Client: How does an antibody grip a helical surface crowded with lysines and arginines, yet interrupted by glutamates and exposed aromatic rings? My target is a sigma factor-like helix-turn-helix DNA-binding protein from Veillonella.

Its sequence: MDKDKALAEDIRRICHDIVKDVAGTVAKRKVNYYKSTERRLYAYSTLKVNIENYKKDLEDIKVESFERSKDFVTFMSNSGTKMQTDIETLREAKTLEIKRKMHIDECEIKEVDRALDAIANEEYKDIIRLYYFESKPQEEIAKLLHCVETTVWRQRKRLVDKLAIILYGADAVK

My starting antibody Fv: VH: EVQLLESGGGLVQPGGSLRLSCAASGFTVSSVDMNWVRQAPGKGLEWVSSIWGYSGVTYYADSVKGRFTISRDNSKNTLYLQMNSLRAEDTAVYYCAGDLDDDYDYVWGQGTTVTVSS VL: DIQMTQSPSSLSASVGDRVTITCRSSQRIYDHLNWYQQKPGKAPKLLIFVADNLQSGVPSRFRGSGSETDFTLTISGLQPEDSATYYCQQDGGPRITFGGGTKVEIK

Folding the sequences together gives this model.
Amino acid sequence: MDKDKALAEDIRRICHDIVKDVAGTVAKRKVNYYKSTERRLYAYSTLKVNIENYKKDLEDIKVESFERSKDFVTFMSNSGTKMQTDIETLREAKTLEIKRKMHIDECEIKEVDRALDAIANEEYKDIIRLYYFESKPQEEIAKLLHCVETTVWRQRKRLVDKLAIILYGADAVK
Amino acid sequence: EVQLLESGGGLVQPGGSLRLSCAASGFTVSSVDMNWVRQAPGKGLEWVSSIWGYSGVTYYADSVKGRFTISRDNSKNTLYLQMNSLRAEDTAVYYCAGDLDDDYDYVWGQGTTVTVSS
Amino acid sequence: DIQMTQSPSSLSASVGDRVTITCRSSQRIYDHLNWYQQKPGKAPKLLIFVADNLQSGVPSRFRGSGSETDFTLTISGLQPEDSATYYCQQDGGPRITFGGGTKVEIK
């Protein structure tokens, strides 16, 4: 009786310690919101280029479909009518995939734009464009903004921290 | 539980091509930043290329730009490095690495060896 | 590209010693600096991330410090298993760079 109770309590204690360790691990999420925000800012210009390339790809599909209408693979329907099913189905699937990718990139651009609008009244807001979108070195940005490099990197950090809170919410508050 | 396994290394002549693969388990390659890092015999680490999980944007070291292409196949959960126009200085162990953002977990494969010689 | 100058290139020290490795970036990278340990024939292992945060499972004798351009890895109470090559690595921008490495040998 007492030996069985002591074993049961030892087992409960071990299980409790395991659950506590797992819960602690899950609760201690260390996400680098600053780095994540910088990556989204760096990606912004490329996503805009992607949008333009997707538009060209969609136009190329339309032009190809028009020019290739006489080159379709055809098969006889039950009624004997010629059908251009396989090629048109492939083109429609490709079109839908491109539109899906374009929508994803457009949504990301809109989120970043909304965050940038939230800092539009900041004195040093142009640091974000000059540094991340135009890839200018901080010494050149300092000259353009009539300040010193120390100001540029401090204000950049502050603005990115603010953008991180806008993009990720309370989890990004340090 | 989280693992990366590189493959596809070997001996190739200058000007030749190879494709390296990095099979991932325990996480989705499209959800994290993935990197190729190489190490020439007796030398230090050199970053080669990245593909960012969130955006899919790619970056390359100047030494490989135009010759190497990083890519991923989400259906196979695999990262690739297509290496073209190989040179003797590309001889190295190639590591696949993932930055798993969550708790700053960073995972490395064991490497695959590429030897470029006549 | 951001150049990472790591020093010394090698050092030899005794068990129990305090060892200091420095890394300097060619431009300000705030705290986007990581430290790696690599043993022969093995993949690199992350020790320190974001300049001064100790990775899970890494002994507390390892300490990172510094910010902006000057960073330091300190090993307090060197152990035999710490014989390895150490690299700093910056990821403050889209193009990653490593320092040249520091080989630590036990006397």

Consultant: It has to match charges locally while covering those rings. The structures and binding outcomes here are all predictions, with no experimental measurements behind them. Numbering runs sequentially along each chain, without an antibody scheme. Binder residues are marked heavy or light, and all others belong to the target.

Client: Heavy D103, in CDR-H3, hydrogen-bonds to the backbone of target K30. I need a binder at least as good as the starting design. Does heavy D103P clear that bar?

Consultant: Yes, it is predicted to match it. Proline makes no lasting target contact, which suggests that the hydrogen bond contributes little. A tie is not carried forward, so the starting design remains the incumbent, the best so far and the base for the next variant.

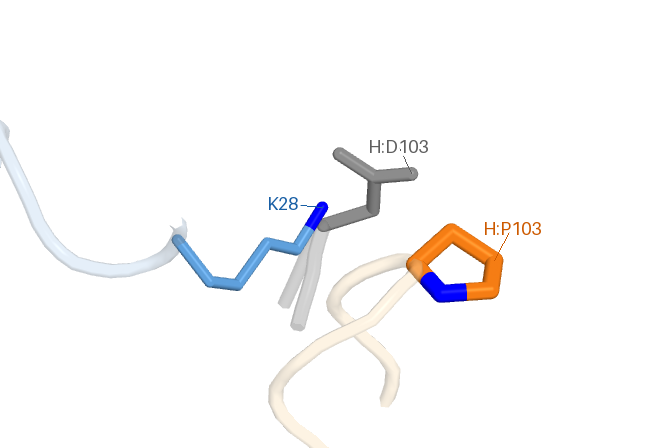
Heavy D103P near target K28, with the old binder laid onto the new pose, the old side chain gray, the new one orange and target residues blue. Throughout, dashed lines are the polar contacts of just the one model drawn; the text follows the consensus of the predictions, so the two can differ.

Client: Light H32, in CDR-L1, rests against target Y34 and hydrogen-bonds to E38. What's the verdict on light H32E?

Consultant: Favourable: predicted binding improves, and this variant becomes the incumbent. The contacts don't explain the gain. Glutamate gives up both interactions and sits near the negative charge of E38, which would ordinarily repel it.

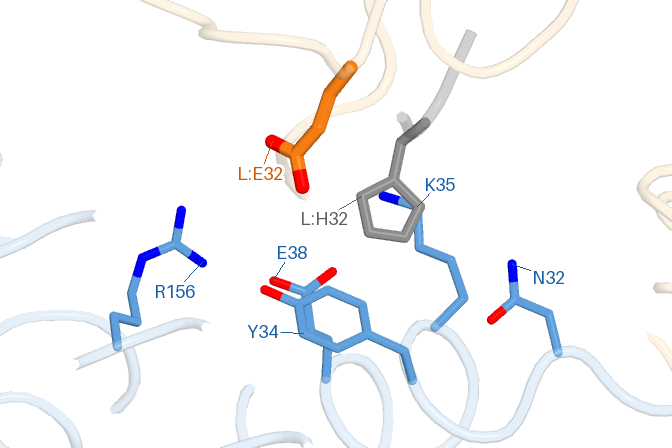
Light H32E among target N32, Y34, K35, E38 and R156.

Client: In the incumbent, light R28 of CDR-L1 forms a salt bridge with target E149. If the binder carried light R28Q, would binding get stronger?

Consultant: No, it is expected to weaken instead, so arginine stays. The variant's pose is too uncertain to read contacts from, but neutral glutamine cannot form a salt bridge, and that may be the cost.

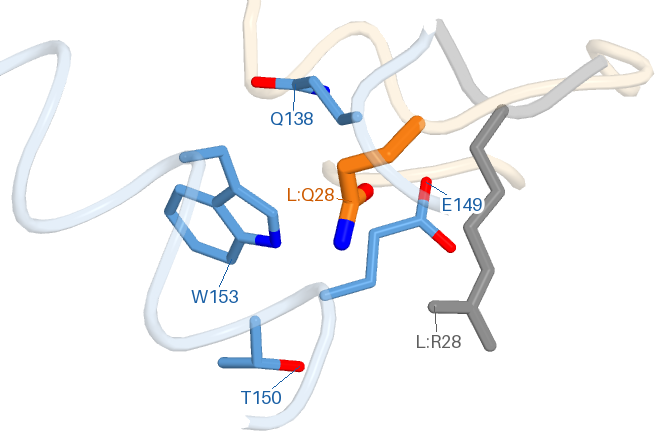
Light R28Q with target Q138, E149, T150 and W153.

Client: Heavy D102, in CDR-H3, only grazes target K30. If heavy D102P were adopted, would it be worth keeping?

Consultant: Not especially; computed binding barely changes, and the incumbent stands. Proline brushes K30 and V31, so this position seems too peripheral here for the lost charge or stiffer backbone to matter.

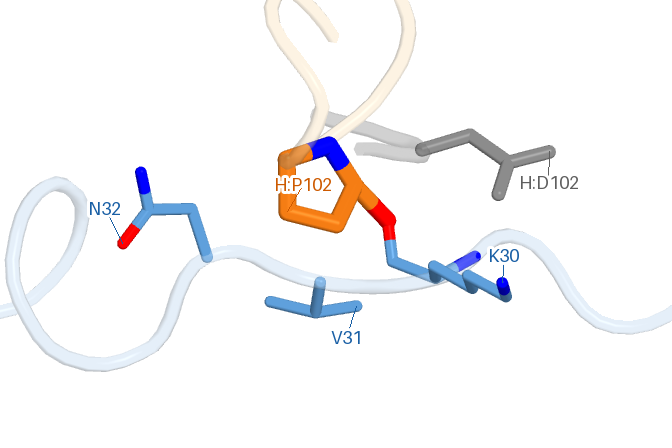
Heavy D102P beside target K30, V31 and N32.

Client: Heavy Y59, in CDR-H2, has only glancing contact with target Y42 and A43. Is binding lost with heavy Y59K?

Consultant: Yes, predicted binding declines sharply, so tyrosine stays. No reliable pose emerges, and tyrosine's slight contacts don't account for so large a loss.

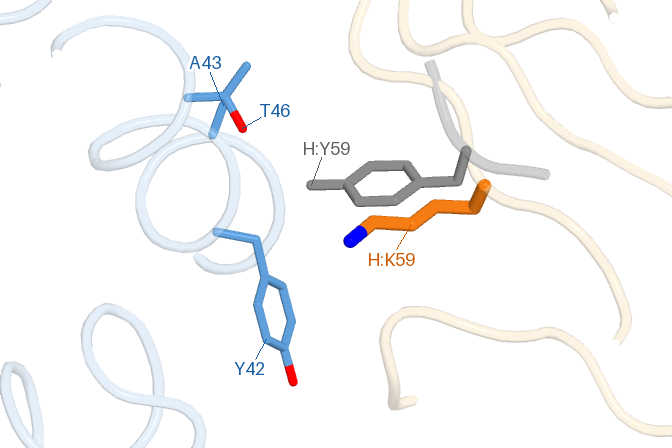
Heavy Y59K with target Y42, A43 and T46.

Client: Heavy Y54, also in CDR-H2, lies against target R40 and E108 and hydrogen-bonds to both. I need something at least as good as the incumbent. Does heavy Y54R qualify?

Consultant: Yes, it surpasses it in the predictions and takes over, with light H32E retained. Arginine still leans on R40 and forms salt bridges with E108 and E111. Reaching that acidic patch probably outweighs having the positive charge of R40 nearby.

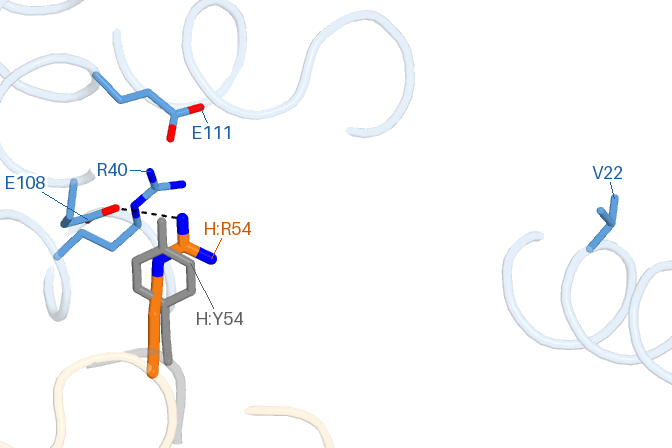
Heavy Y54R among target V22, R40, E108 and E111.

Client: Back to heavy Y59, at the fringe of target Y42 and A43. What's the verdict on heavy Y59W?

Consultant: Neutral. Modelled binding is about the same, so the incumbent stays. Tryptophan only skims Y42. As the pose shifts, light Y30 meets K157 and light E68 meets W153, while light R28 loses its bridge to E149 and light G92 its backbone hydrogen bond to Y42. Those changes may roughly cancel.

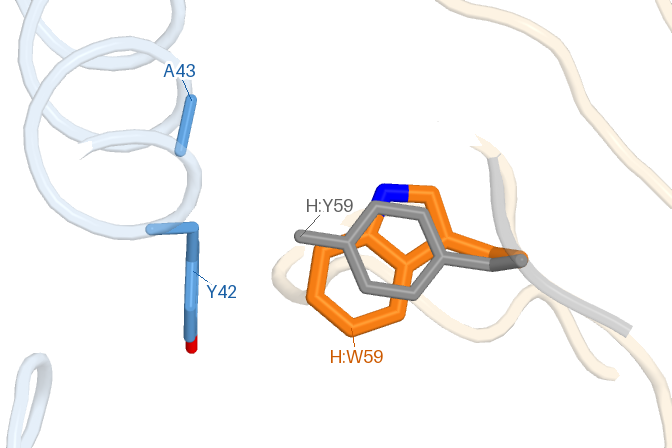
Heavy Y59W beside target Y42 and A43.

Client: Heavy V57, in CDR-H2, nestles against target A43, T46 and L47. With heavy V57P, would binding get stronger?

Consultant: No, it is predicted to weaken greatly, so valine stays. Proline keeps A43 and T46 but misses L47, and the shifted pose takes heavy R54 off R40. New CDR-H3 contacts, including a salt bridge from heavy D101 to R39, don't compensate. Proline's restricted backbone may distort CDR-H2.

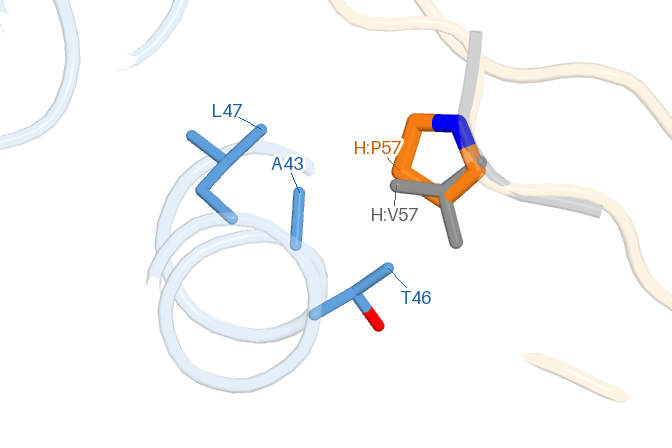
Heavy V57P with target A43, T46 and L47.

Client: Heavy R54 lies along target R40 and bridges to E108 and E111. Would heavy R54S be worth keeping?

Consultant: No, computed binding declines steeply with it. Serine holds no stable contact, and the binder shifts, also breaking the bridge from light R28 to E149. It is presumably too short to reach the glutamates, and it has no charge to offer them.

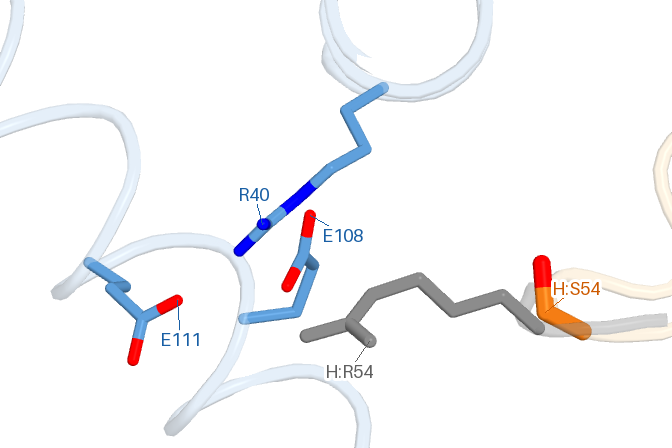
Heavy R54S with target R40, E108 and E111.

Client: Light Y30, in CDR-L1, sits against target W153. Is binding lost with light Y30L?

Consultant: No, it is predicted to be preserved, which leaves the incumbent in place. Leucine touches both W153 and K157. In the shifted pose, light R28 leaves E149 and joins light E68 against W153. An aliphatic side chain can apparently stand in for the ring.

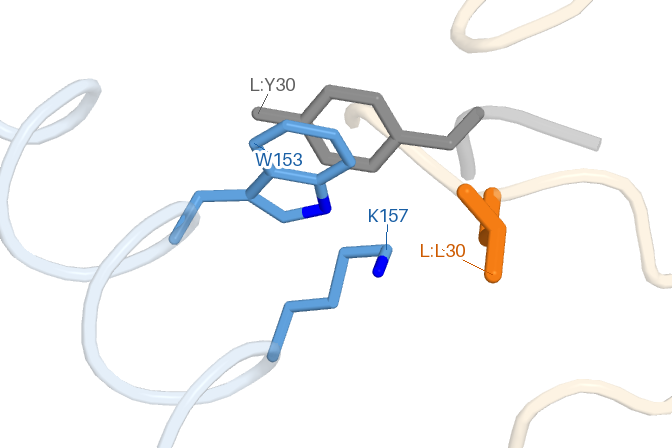
Light Y30L with target W153 and K157, the old binder overlaid on the new pose.

Client: Light P94, in CDR-L3, rests on target Y42. Does light P94L at least equal the incumbent?

Consultant: No, its predicted binding falls far short, so proline stays. Leucine still contacts Y42, but the pose moves, costing the links from light G92 to Y42 and light R28 to E149. Neutral variants lose those too, so they can't be the whole explanation. Proline may hold this loop in shape.

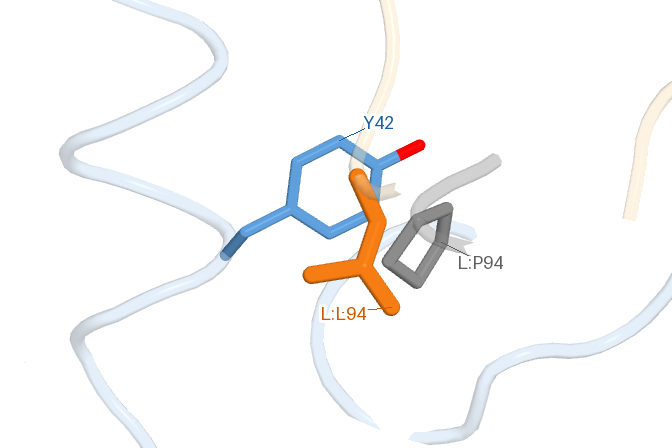
Light P94L beside target Y42.

Client: Heavy D33, in CDR-H1, presses against target R39 and forms a salt bridge with it. What's the verdict on heavy D33E?

Consultant: Unfavourable, with weaker modelled binding, so aspartate stays. Glutamate keeps both interactions, while heavy S55 gains a hydrogen bond to target D105 and heavy R54 loses its packing against R40. The extra methylene may disturb the neighbouring fit even though the charge is conserved.

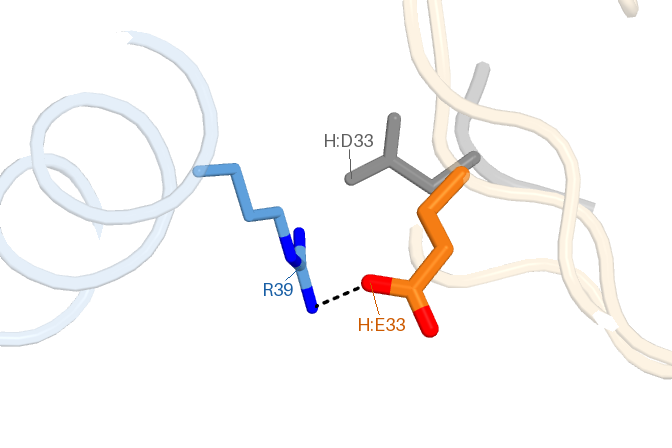
Heavy D33E at target R39, the old binder overlaid on the new pose.

Client: Light Y30 is still against target W153. If the binder carried light Y30H, would it bind more strongly?

Consultant: No, it is expected to bind more weakly, and the incumbent holds. Histidine contacts Y34 and K157 but leaves W153, and the shifted pose trades the light R28 salt bridge for contact with that tryptophan. Leucine tolerates the same trade, so the likelier fault is that polar histidine fails to cover W153 itself.

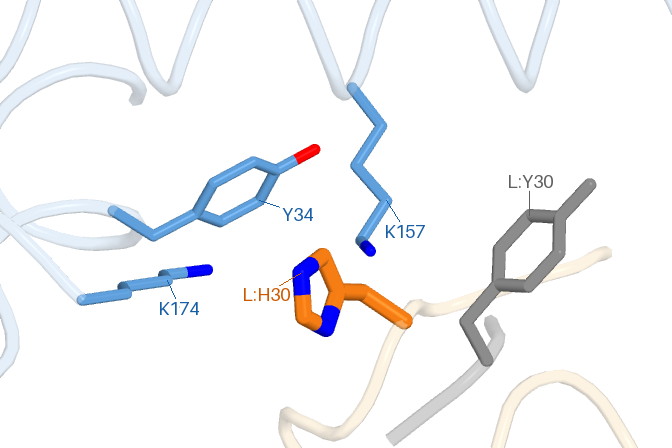
Light Y30H with target Y34, K157 and K174, the old binder overlaid on the new pose.

Client: Heavy R54E reverses the charge that sits beside target R40 and pairs with E108 and E111. Would that substitution be worth keeping?

Consultant: No, predicted binding drops heavily. Glutamate finds no steady partner, not even R40, and the pose shifts much as it does with serine. The two target glutamates probably repel it, however basic the wider site is.

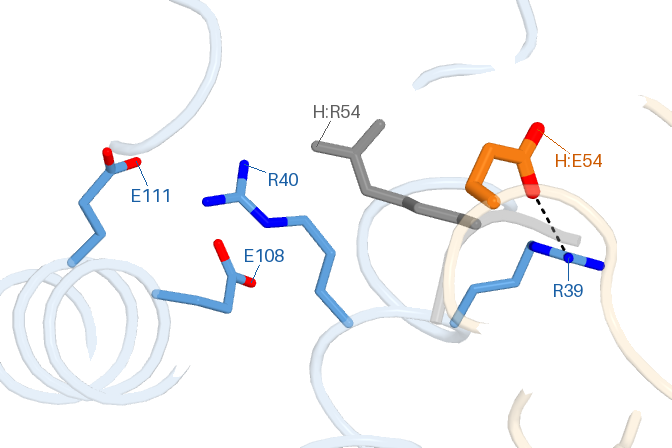
Heavy R54E with target R39, R40, E108 and E111.

Client: And light Y30V, where tyrosine meets target W153? Is binding lost?

Consultant: No, the prediction is a gain, and valine joins the incumbent. It contacts Y34, W153 and K157 together. The pose adjusts so that light E32 is no longer close to E38 and heavy D103 makes a backbone-to-backbone hydrogen bond with K30, though heavy R54 loses E111 and light G92 its bond to Y42. A compact, branched hydrophobe may let the loop seat better.

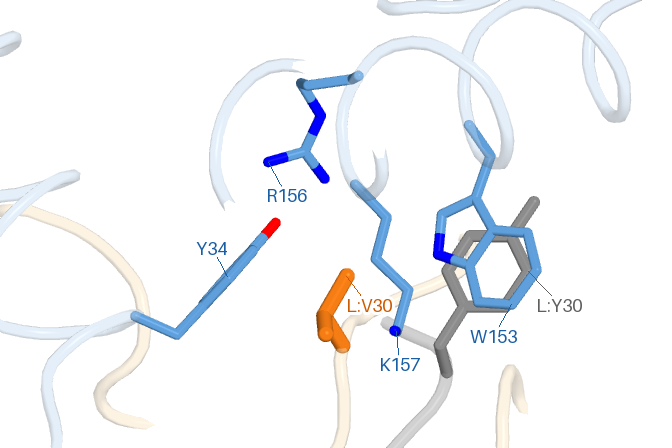
Light Y30V among target Y34, W153, R156 and K157, the old binder overlaid on the new pose.

Client: Heavy Y59 still just brushes target Y42 and A43. With the new incumbent as the bar, does heavy Y59R clear it?

Consultant: Yes, it matches it in computed binding, without replacing it. Arginine grazes Y42 and T46. Elsewhere heavy R54 regains E111, while heavy D33 loses its packing against R39. Positive charge alone therefore seems not to explain the lysine result, although that variant has a different background.

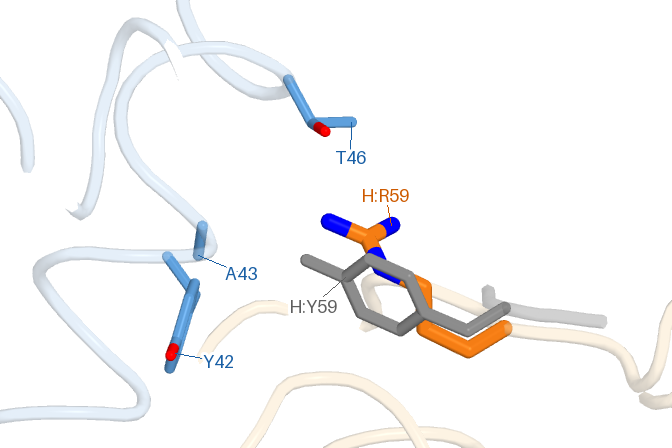
Heavy Y59R with target Y42, A43 and T46.

Client: Heavy R54 now lies against target R40 and bridges only to E108. Would heavy R54M strengthen binding?

Consultant: No, modelled binding weakens, so arginine stays. Methionine makes no persistent contact, and light E32 loses a hydrogen bond to N32 and is again near E38. Length without positive charge appears insufficient.

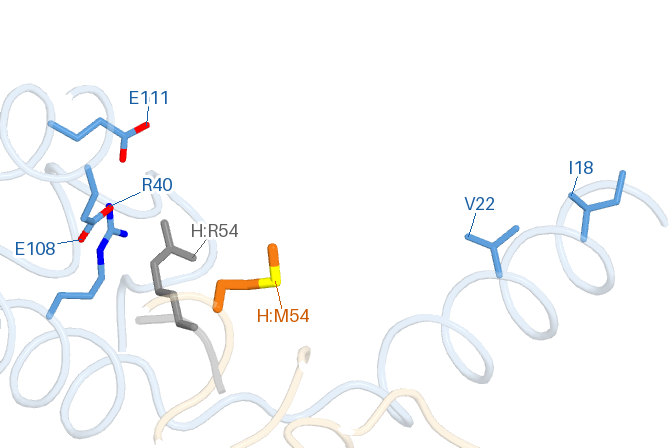
Heavy R54M with target I18, V22, R40, E108 and E111.

Client: Which design comes out best overall?

Consultant: The one carrying light H32E + heavy Y54R + light Y30V. It is predicted to bind far better than the start, and its interface is modelled with confidence.

Its sequence: VH: EVQLLESGGGLVQPGGSLRLSCAASGFTVSSVDMNWVRQAPGKGLEWVSSIWGRSGVTYYADSVKGRFTISRDNSKNTLYLQMNSLRAEDTAVYYCAGDLDDDYDYVWGQGTTVTVSS VL: DIQMTQSPSSLSASVGDRVTITCRSSQRIVDELNWYQQKPGKAPKLLIFVADNLQSGVPSRFRGSGSETDFTLTISGLQPEDSATYYCQQDGGPRITFGGGTKVEIK

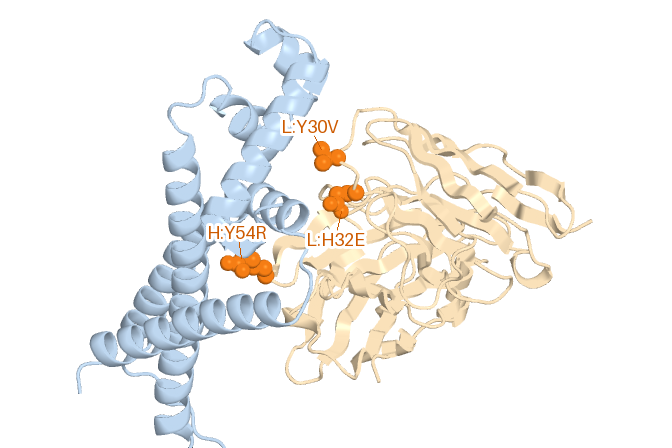
The whole final complex, target pale blue and binder pale orange, with side chains that differ from the start as orange spheres.

Client: So what does this target want from a binder?

Consultant: The predictions favour charges matched to their immediate neighbours. Arginine suits heavy 54, facing target E108, and light 28, facing E149. Aspartate is preferred to glutamate at heavy 33, against R39. Heavy D99 and light D91 both pair with K35, though no variant tests them. Glutamate is favoured over histidine at light 32, where it ends up touching N32 and K35, but its initial gain is unexplained.

For packing, they favour compact nonpolar side chains: valine at light 30 against Y34, W153 and K157, valine at heavy 57 against A43 and T46, and proline at light 94 on Y42, which heavy W52 also contacts.

They argue against serine, methionine or glutamate at heavy 54, proline at heavy 57, lysine at heavy 59, glutamine at light 28, histidine at light 30 and leucine at light 94. Proline at heavy 102 or 103, and tryptophan or arginine at heavy 59, are tolerated but bring no predicted gain.